# Side-chain swaps on a minibinder for a Streptomyces NTF2-family protein

The target is a nuclear transport factor 2 (NTF2) family protein from Streptomyces, possibly one domain of a longer chain. The binder is a 76-residue helical minibinder.

Target: MTGTPWTDTHTDDPHRGRPAAPARPVGTDTPTGTRPDAAPPAVGGQRAEPSQNVATLSTFLGLLASRETMRQALSLVADDFVAVEPASLPYGGSYHGPAGLLDMLRAVNSVVRLDIEDIRLSDAGDLVMARVEVVLVARDTGETLRTRIVELYTVAEGSIRKLDIFYHDTAAVHQLLGT

Starting binder: SLKELLKEFKELIKKIKNPEMKKIFEKVFQILKEAVEKLEEEEDEDDDDDNEEKRRSLASSLKIVIKFIKYLLNSE

Predicted structure:
């Protein structure tokens, strides 16, 4: 790849250059729906580190943007990491560990180029939520789809352990790709 | 320039009050600083298109972390 794999050269905001992602359900790790009277849920532990998890993910995304620091980016990914793309998409499925993350990125990039227009990171308790605004460019046709993706990263102890990816409209992606 | 981006990144890290967050960004600063130093050694040997791509990629990485750290500092 001759440039940064995700840099959008049409914007002054380099923040916009960041990844697509497979989906797996998240939020099943939230505390129970029961509100205990005596103690808040484990929110205290997660609240003690919410900016740290956003910081960890921020550095991961920055390091991932350059081939020169790709190895260091992958060092932040847990050996038991799992990323999930929507099963119906041609790159759907589960990808395991740091090698799996690379496989996912290659699988996605083989069919679409992602031109990231914006990424906003928010602390969401035990997760960091990335709200991604993106233009998908089909590699075989050049056709485009402007869409949104939500990525939920589980970050613990300075390590990225899970990535669940939710497309606003997977049917639109199928239409873009002719699948 | 890459040296200017590294300097800006370092100055922003100094403003972080949370010691654990500062430690996270200091580690990344060292990684990026070393990558820039390696690129500068390679440019002394020859001047080719691969070095220009490496320079642009490292600038993108630095701009990304700078943008996120500015966002984090504004939310504190």
């Amino acid at each position: 790849m001759t440039g940064t794999p995700w840099t959008d050269t049409h914007t002054d905001d380099p923040h916009r250059g960041r990844p697509a992602a497979p989906a797996r359900p998240v939020g099943t790790d939230t505390p129970t729906g029961t509100r205990p009277d005596a103690a808040p849920p484990a929110v205290g532990g997660q609240r003690a580190e919410p900016s740290q998890n956003v910081a960890t993910l921020s550095t991961f995304l920055g390091l991932l943007a350059s081939r020169e620091t790709m190895r260091q980016a992958l060092s932040l990914v847990a050996d038991d990491f799992v990323a999930v793309e929507p099963a119906s998409l041609p790159y759907g499925g589960s990808y395991h560990g740091p090698a799996g993350l690379l496989d996912m990125l290659r699988a996605v990039n083989s069919v679409v180029r992602l031109d990231i227009e914006d990424i906003r990171l928010s602390d969401a308790g035990d997760l960091v939520m990335a709200r991604v605004e993106v233009v998908l460019v089909a590699r075989d046709t050049g056709e485009t789809l402007r869409t949104r993706i939500v990525e939920l990263y589980t970050v613990a102890e300075g390590s990225i352990r899970k990535l669940d990816i939710f497309y606003h409209d997977t049917a639109a992606v199928h239409q873009l790709l002719g699948t | 320039s890459l040296k200017e981006l590294l300097k800006e990144f370092k100055e922003l890290i100094k403003k972080i009050k949370n010691p654990e967050m500062k430690k996270i960004f200091e580690k990344v600063f060292q990684i990026l600083k070393e990558a820039v130093e390696k690129l500068e050694e390679e440019e002394d040997e020859d001047d080719d298109d691969d070095n220009e791509e490496k320079r642009r990629s490292l600038a993108s990485s630095l701009k990304i972390v700078i943008k996120f750290i500015k966002y984090l500092l504004n939310s504190e």

Every structure here, and every call of better or worse, is computed with a structure prediction model; nothing has been measured in the lab.

## The site

The starting binder uses its second and third helices. Helix 2 lays M21, I24, F25, V28, I31 and L32 along the target helix that carries A55, T59 and L63, with I31 also reaching Q72. Helix 3 crosses the end of that helix and the loop after it: E53 forms a salt bridge with target R67, K54 and L58 lie against E68, S57 meets S66, and the S61 side chain hydrogen-bonds to the backbone of G62. Further along, I64 touches W6 and G62, F68 fills a space between S58, L61 and strand residue L121, and L72 covers V54 and A55.

Each variant below is compared with the parent, the best design so far.

## L32W and S57Y

The first variant puts large aromatics on both helices, L32W on helix 2 and S57Y on helix 3. It is predicted to bind far worse, so the parent stays. L32 rests on target L63; W32 keeps that contact and adds T59, including a hydrogen bond. S57 sits on S66, while Y57 moves to R24, L61, G62 and A65. The binder settles in a different pose, perhaps because the bulky aromatics do not fit the original one.

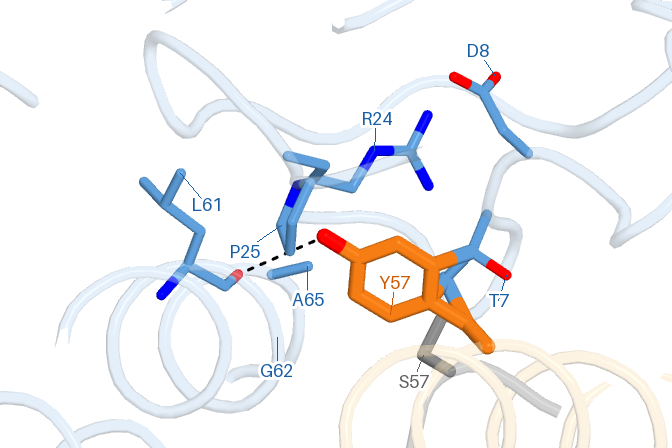
Close-up of S57Y near target residues R24, L61, G62 and A65, with the old side chain in gray, the new one in orange and the target's residues in blue. The close-ups each come from a single predicted structure, whose polar contacts are dashed; the text goes by what most predictions agree on, which may be fewer bonds.

## M21F, E53L and I64V

Here M21F changes helix 2, while E53L and I64V change helix 3. The trio is predicted to diminish binding, and the parent is kept. F21 trades A55 for Q52, L53 gives up the salt bridge with R67 and hardly meets it, and V64 holds G62 but loses W6. The pose also shifts. Valine's smaller side chain may account for the lost reach at 64, but the three effects cannot be separated.

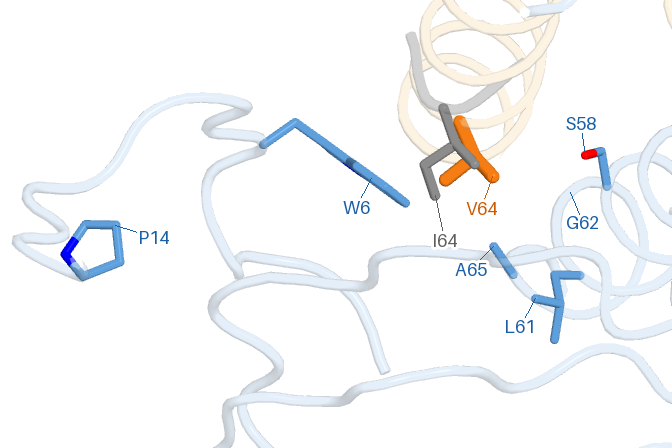
Close-up of I64V, with target residues W6, L61, G62 and A65 among those drawn.

## I24S, L58A and F68M

This variant trims two greasy positions with I24S and L58A, and swaps an aromatic for a flexible chain with F68M. Binding is predicted to be far worse; nothing carries forward. S24 keeps A55 but loses Q52, A58 leaves E68 and only grazes S66, and M68 exchanges S58 for I119 while holding L61 and L121. In the shifted pose, F25 loses A55 and T59. A likely reason is the greasy surface given up at 24 and 58.

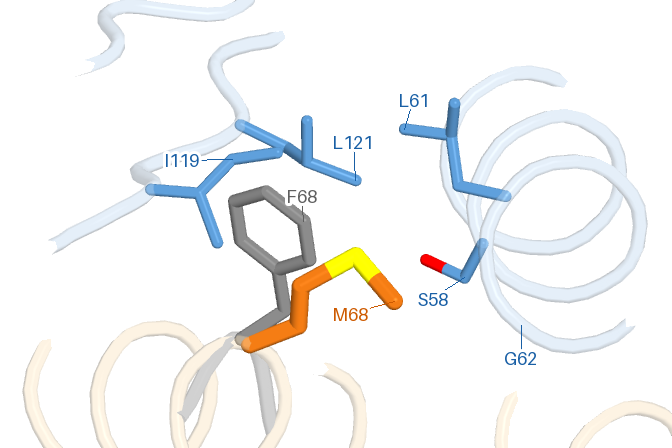
Close-up of F68M against target residues S58, L61, G62, I119 and L121.

## V28Q and I31V

Both swaps fall on helix 2: V28Q brings in a polar side chain, and I31V a shorter greasy one. The pair is predicted to bind worse than the parent, which remains. V28 packs against T59 and L63. Q28 keeps L63 and gains T69, with hydrogen bonds to T69 and to the backbone of G62. V31 leaves L63 and Q72 for E68 and T69. The pose is different, and the contacts alone do not explain why the new hydrogen bonds fail to pay off.

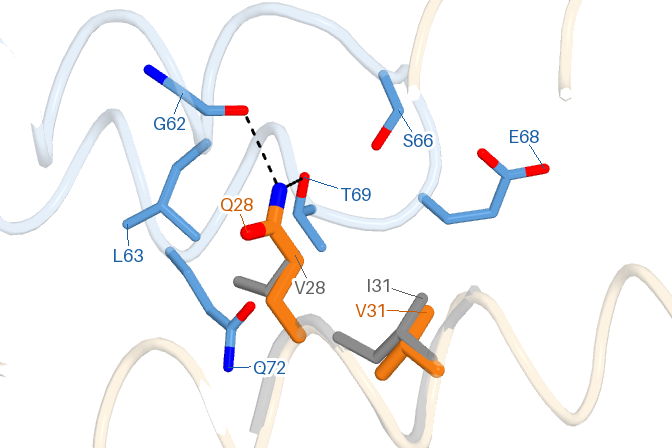
Close-up of V28Q and I31V, with target residues G62, L63, E68, T69 and Q72 among those drawn.

## K67I, F68L and Y71Q

Three swaps near the end of helix 3 come together: K67I, F68L and Y71Q. This variant is predicted to bind better, and all three swaps carry forward into a new parent. K67 has no steady partner, and I67 only brushes E117, D118 and I119. L68 keeps S58 and L121 but trades L61 for I119. Y71 grazes L121, whereas Q71 packs on R120 and L121 and hydrogen-bonds to the L121 backbone. That polar contact may help, though the gain belongs to the trio. The pose shifts, and F25 loses A55 and T59.

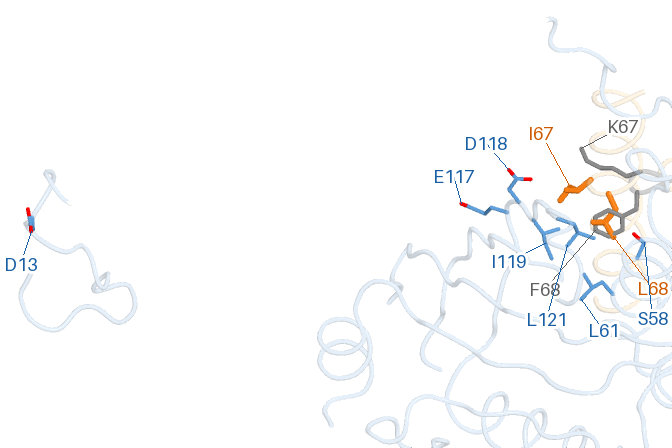
Close-up of K67I and F68L beside target residues S58, L61, E117, D118, I119 and L121.

## S61Y and I67H

The next variant joins S61Y to I67H, both on helix 3. It is predicted to bind far worse, leaving the parent in place. In the parent, the S61 side chain hydrogen-bonds to the backbones of G62 and S66, and I67 sits loosely by the strand. The model does not settle on a position for either new side chain, so their contacts cannot be read. Tyrosine is much larger than serine and may crowd this close-fitting spot.

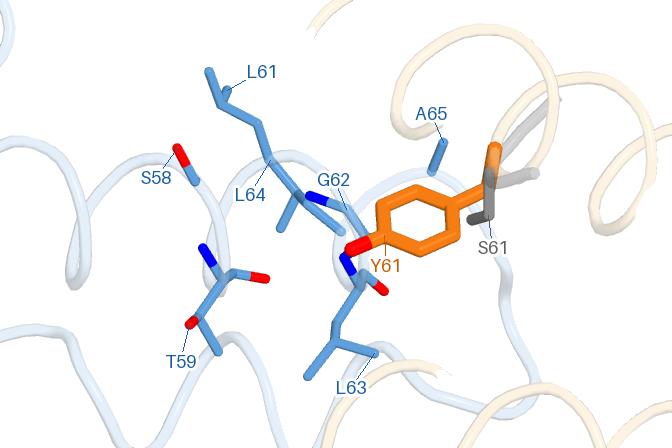
Close-up of S61Y, with the variant laid onto the earlier design's pose near target residues T59, L61, G62 and A65.

## N18I and I67E

N18I alters the loop before helix 2, and I67E puts a negative charge on helix 3. Predicted binding is about the same, and the parent is not replaced. N18 grazes P50 and I18 grazes S51, so little changes there. E67 lies near D118, a like charge that would be expected to repel. F25 regains A55 and T59 while V65 loses G62, which may leave the balance nearly even.

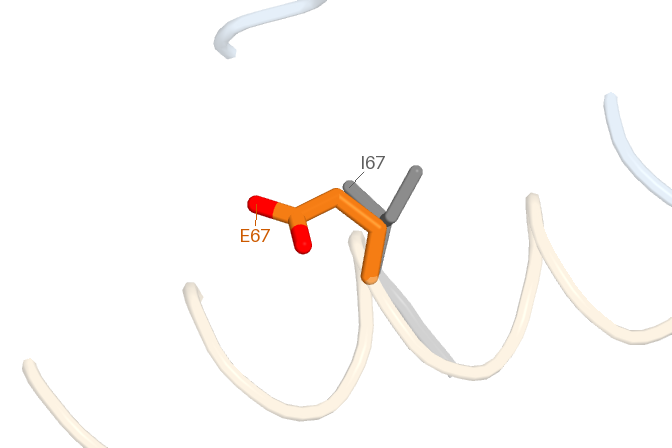
Close-up of I67E, where no target residue is close enough to be drawn.

## D50E, E53L and I67W

All three swaps are on helix 3: D50E, E53L and I67W. This variant, too, is predicted to bind about as well as the parent, which stays. D50 makes a salt bridge with R67 that E50 loses, and E53, by now only grazing R67, becomes an L53 with no steady partner. W67 hydrogen-bonds to the backbone of I119, but Q71 loses its bond to L121. Gains and losses may offset each other in the shifted pose.

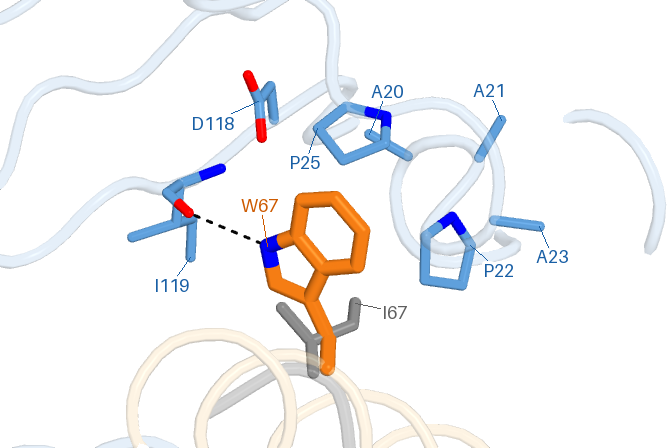
Close-up of I67W, with target residues A21, P22, D118 and I119 among those drawn.

## E53W, I64L and Q71M

E53W, I64L and Q71M make helix 3 greasier. The result is predicted to be far worse binding, so none is kept. W53 still only grazes R67. I64 packs on L61 and I116, while L64 holds I119 instead. M71 stays on R120 and L121 but lacks the hydrogen bond to the L121 backbone; methionine's greasy side chain is a poor replacement for that polar contact, which may be part of the loss.

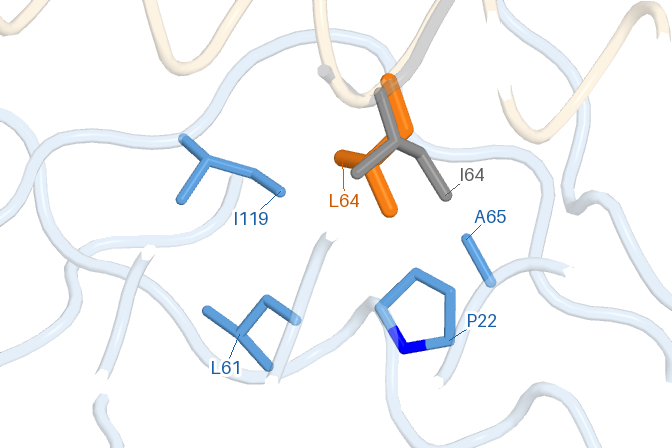
Close-up of I64L with target residues P22, L61, A65 and I119.

## D50R and L58R

Two arginines enter helix 3 through D50R and L58R. The pair is predicted to diminish binding greatly, and the parent holds. D50 pairs with R67, and L58 rests on S66. Neither arginine is placed with confidence, so no new contacts can be described. At 50, a positive charge replaces the negative one that faced R67, which plausibly turns attraction into repulsion.

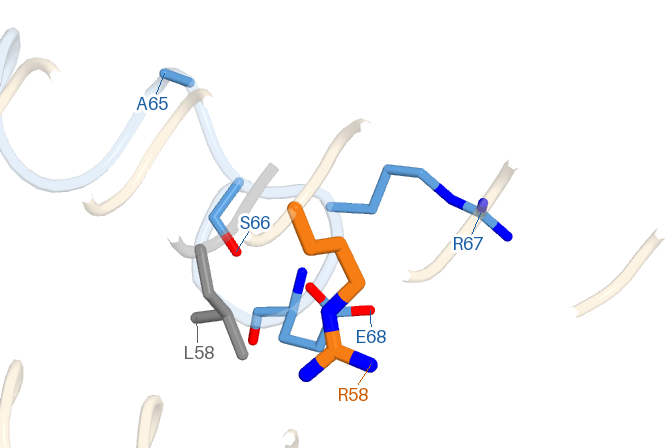
Close-up of L58R, with the variant laid onto the earlier design's pose near target residues A65, S66, R67 and E68.

## V28L, V65K and I67Y

This variant combines V28L on helix 2 with V65K and I67Y on helix 3. It is predicted to bind far worse, and the parent is unchanged. V28 packs on T59, but L28 only skims G62 and S66. V65 covers G62, while K65 barely meets A65. Y67 does better locally, packing on R120 and hydrogen-bonding to the L121 backbone. The pose is different; a charged lysine in place of greasy V65 may be one cause.

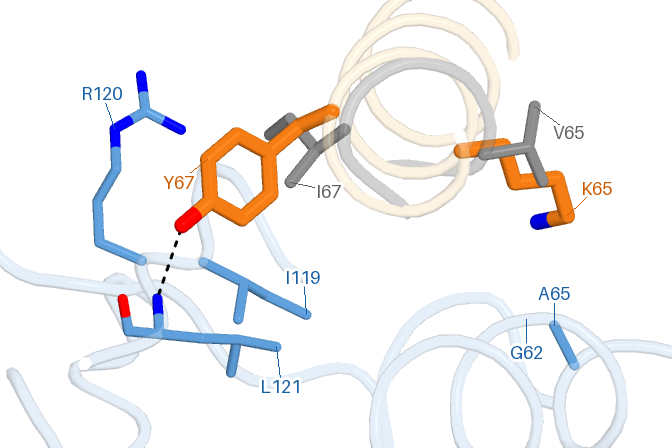
Close-up of V65K and I67Y near target residues G62, A65, I119, R120 and L121.

## L32M and L58Y

One leucine changes on each helix, through L32M and L58Y. Predicted binding falls far below the parent's, and neither swap is adopted. L32 packs on L63, but M32 only grazes S66. Y58 exchanges S66 for E68, with a hydrogen bond. Elsewhere V28 loses T59, I31 loses L63 and S57 loses S66. These wider losses may outweigh the local gain at 58, though the contacts do not show which swap causes them.

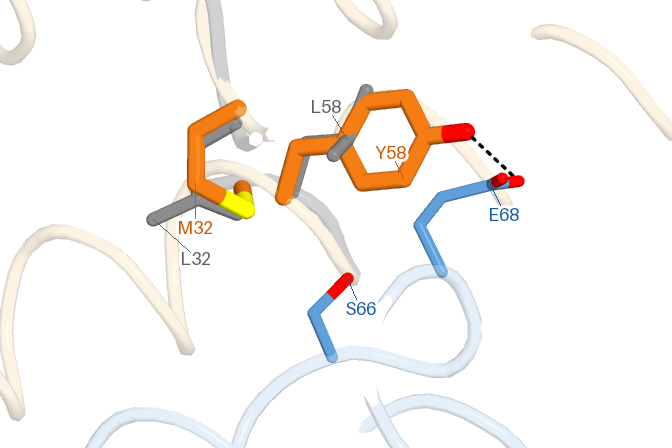
Close-up of L32M and L58Y with target residues S66 and E68.

## S57T and S60M

Two serines on helix 3 change here, S57T slightly and S60M substantially. The variant is predicted to boost binding, and both swaps join the parent. T57 remains on S66. S60 merely grazes A65, whereas M60 packs on A65, D115 and I116. Methionine's longer, greasy side chain probably helps by reaching the strand, although S57T is not tested apart from it.

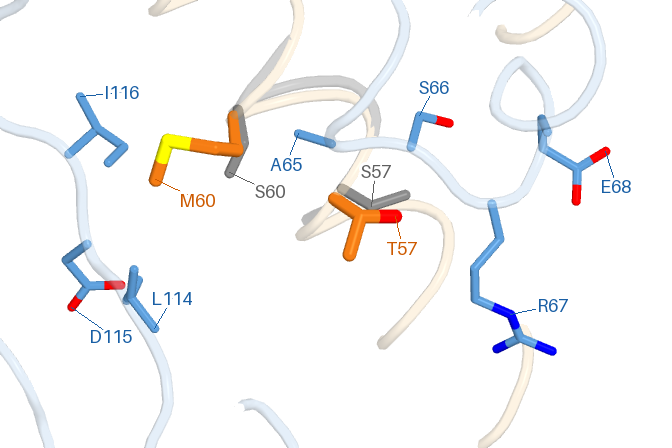
Close-up of S57T and S60M, with target residues A65, S66, D115 and I116 among those drawn.

## M60Y and I64V

M60Y tries an aromatic at the newly changed position, and I64V shortens its neighbor one turn along. Together they are predicted to bind far worse, so M60 and I64 remain. Y60 touches the same residues as M60: A65, D115 and I116. I64 packs on L61, I116 and I119, but V64 keeps only L61, which fits valine's smaller size. R56 also loses R113. The contacts do not fully explain so large a drop.

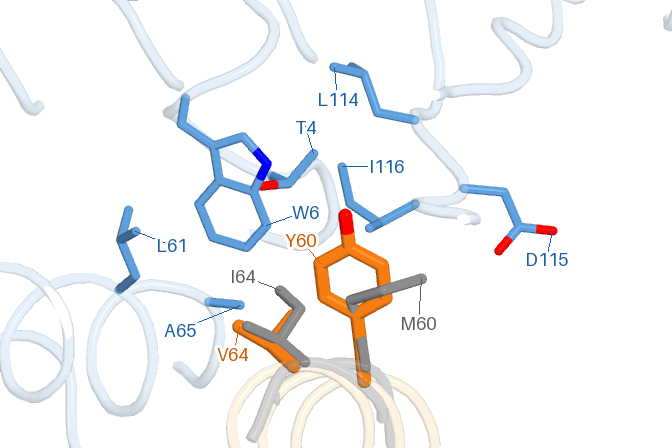
Close-up of M60Y and I64V, with target residues W6, L61, A65, D115 and I116 among those drawn.

## V28N and V65F

V28N places a polar side chain on helix 2, and V65F a large aromatic on helix 3. This variant is predicted to bind better, and both swaps carry forward. V28 packs on T59; N28 does too, and adds a hydrogen bond. V65 covers G62, while F65 spreads over T59, G62 and L63. Its larger greasy surface may contribute, but the two swaps share the credit. I64 also gains G62, while L32 loses L63.

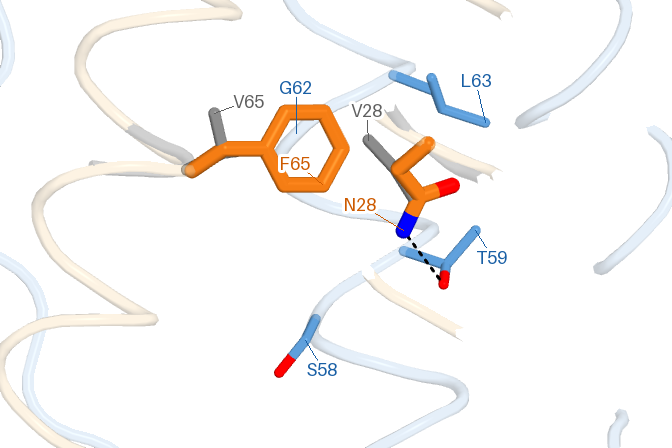
Close-up of V28N and V65F around target residues S58, T59, G62 and L63.

## N28S and S61T

The last variant makes two small changes, N28S on helix 2 and S61T on helix 3. It is predicted to bind worse, and the parent stands. S28 loses the hydrogen bond and only grazes T59, whereas T61 keeps its bonds to the G62 and S66 backbones and adds contact with both residues. Serine's shorter side chain may explain the loss at 28. I31 also comes away from L63 and T69, so the cause is not isolated.

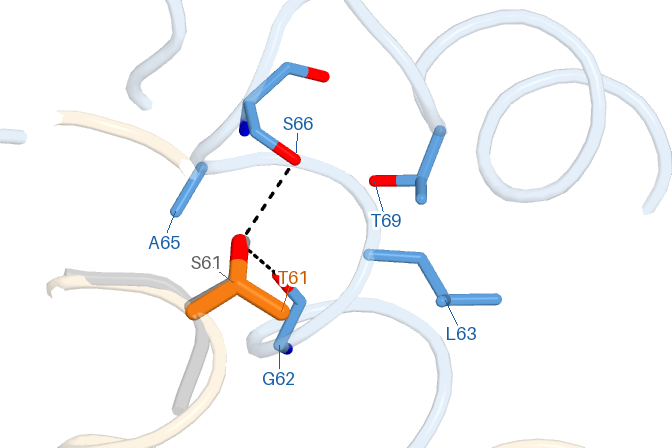
Close-up of S61T, with target residues G62, L63, A65, S66 and T69.

## The best design

The overall best is the parent carrying V28N, S57T, S60M, V65F, K67I, F68L and Y71Q. It is predicted to bind far better than the starting binder.

Best binder: SLKELLKEFKELIKKIKNPEMKKIFEKNFQILKEAVEKLEEEEDEDDDDDNEEKRRTLAMSLKIFIILIKQLLNSE

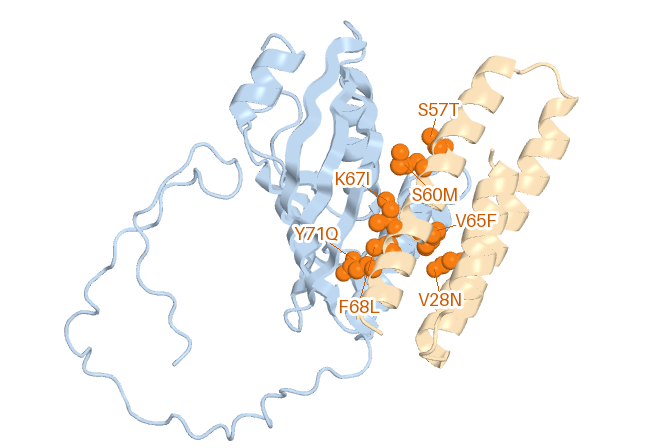
The whole complex, with the target in pale blue, the binder in pale orange and the side chains that differ from the start as orange spheres.

## What this target wants from a binder

The predictions favor a greasy center on helix 3. M60 lies on A65, D115 and I116; I64 on L61, G62, I116 and I119; F65 on T59, G62 and L63; and L68 on S58, I119 and L121. Isoleucine looks best at 64, since variants with valine or leucine there all do worse, though always alongside other swaps. Position 65 appears to favor a large greasy side chain over a charged one.

Around this center, a few polar contacts seem worth keeping. S61 suits the tight spot by G62 and S66, and neither tyrosine nor threonine improves on it in combination. N28 pairs with T59, and Q71 with the L121 backbone. D50 faces R67, where a negative charge makes sense and arginine is best avoided.

L58, against S66 and E68, is best left as leucine: alanine, arginine and tyrosine all appear in much weaker variants. On helix 2, L32 likewise resists tryptophan and methionine, and I31 is a reasonable greasy residue to keep. Position 67 gives no clear rule, as its swaps range from neutral to harmful depending on their company. Most of these lessons come from combined swaps, so single changes at 28, 60 and 65 would be the most useful next test.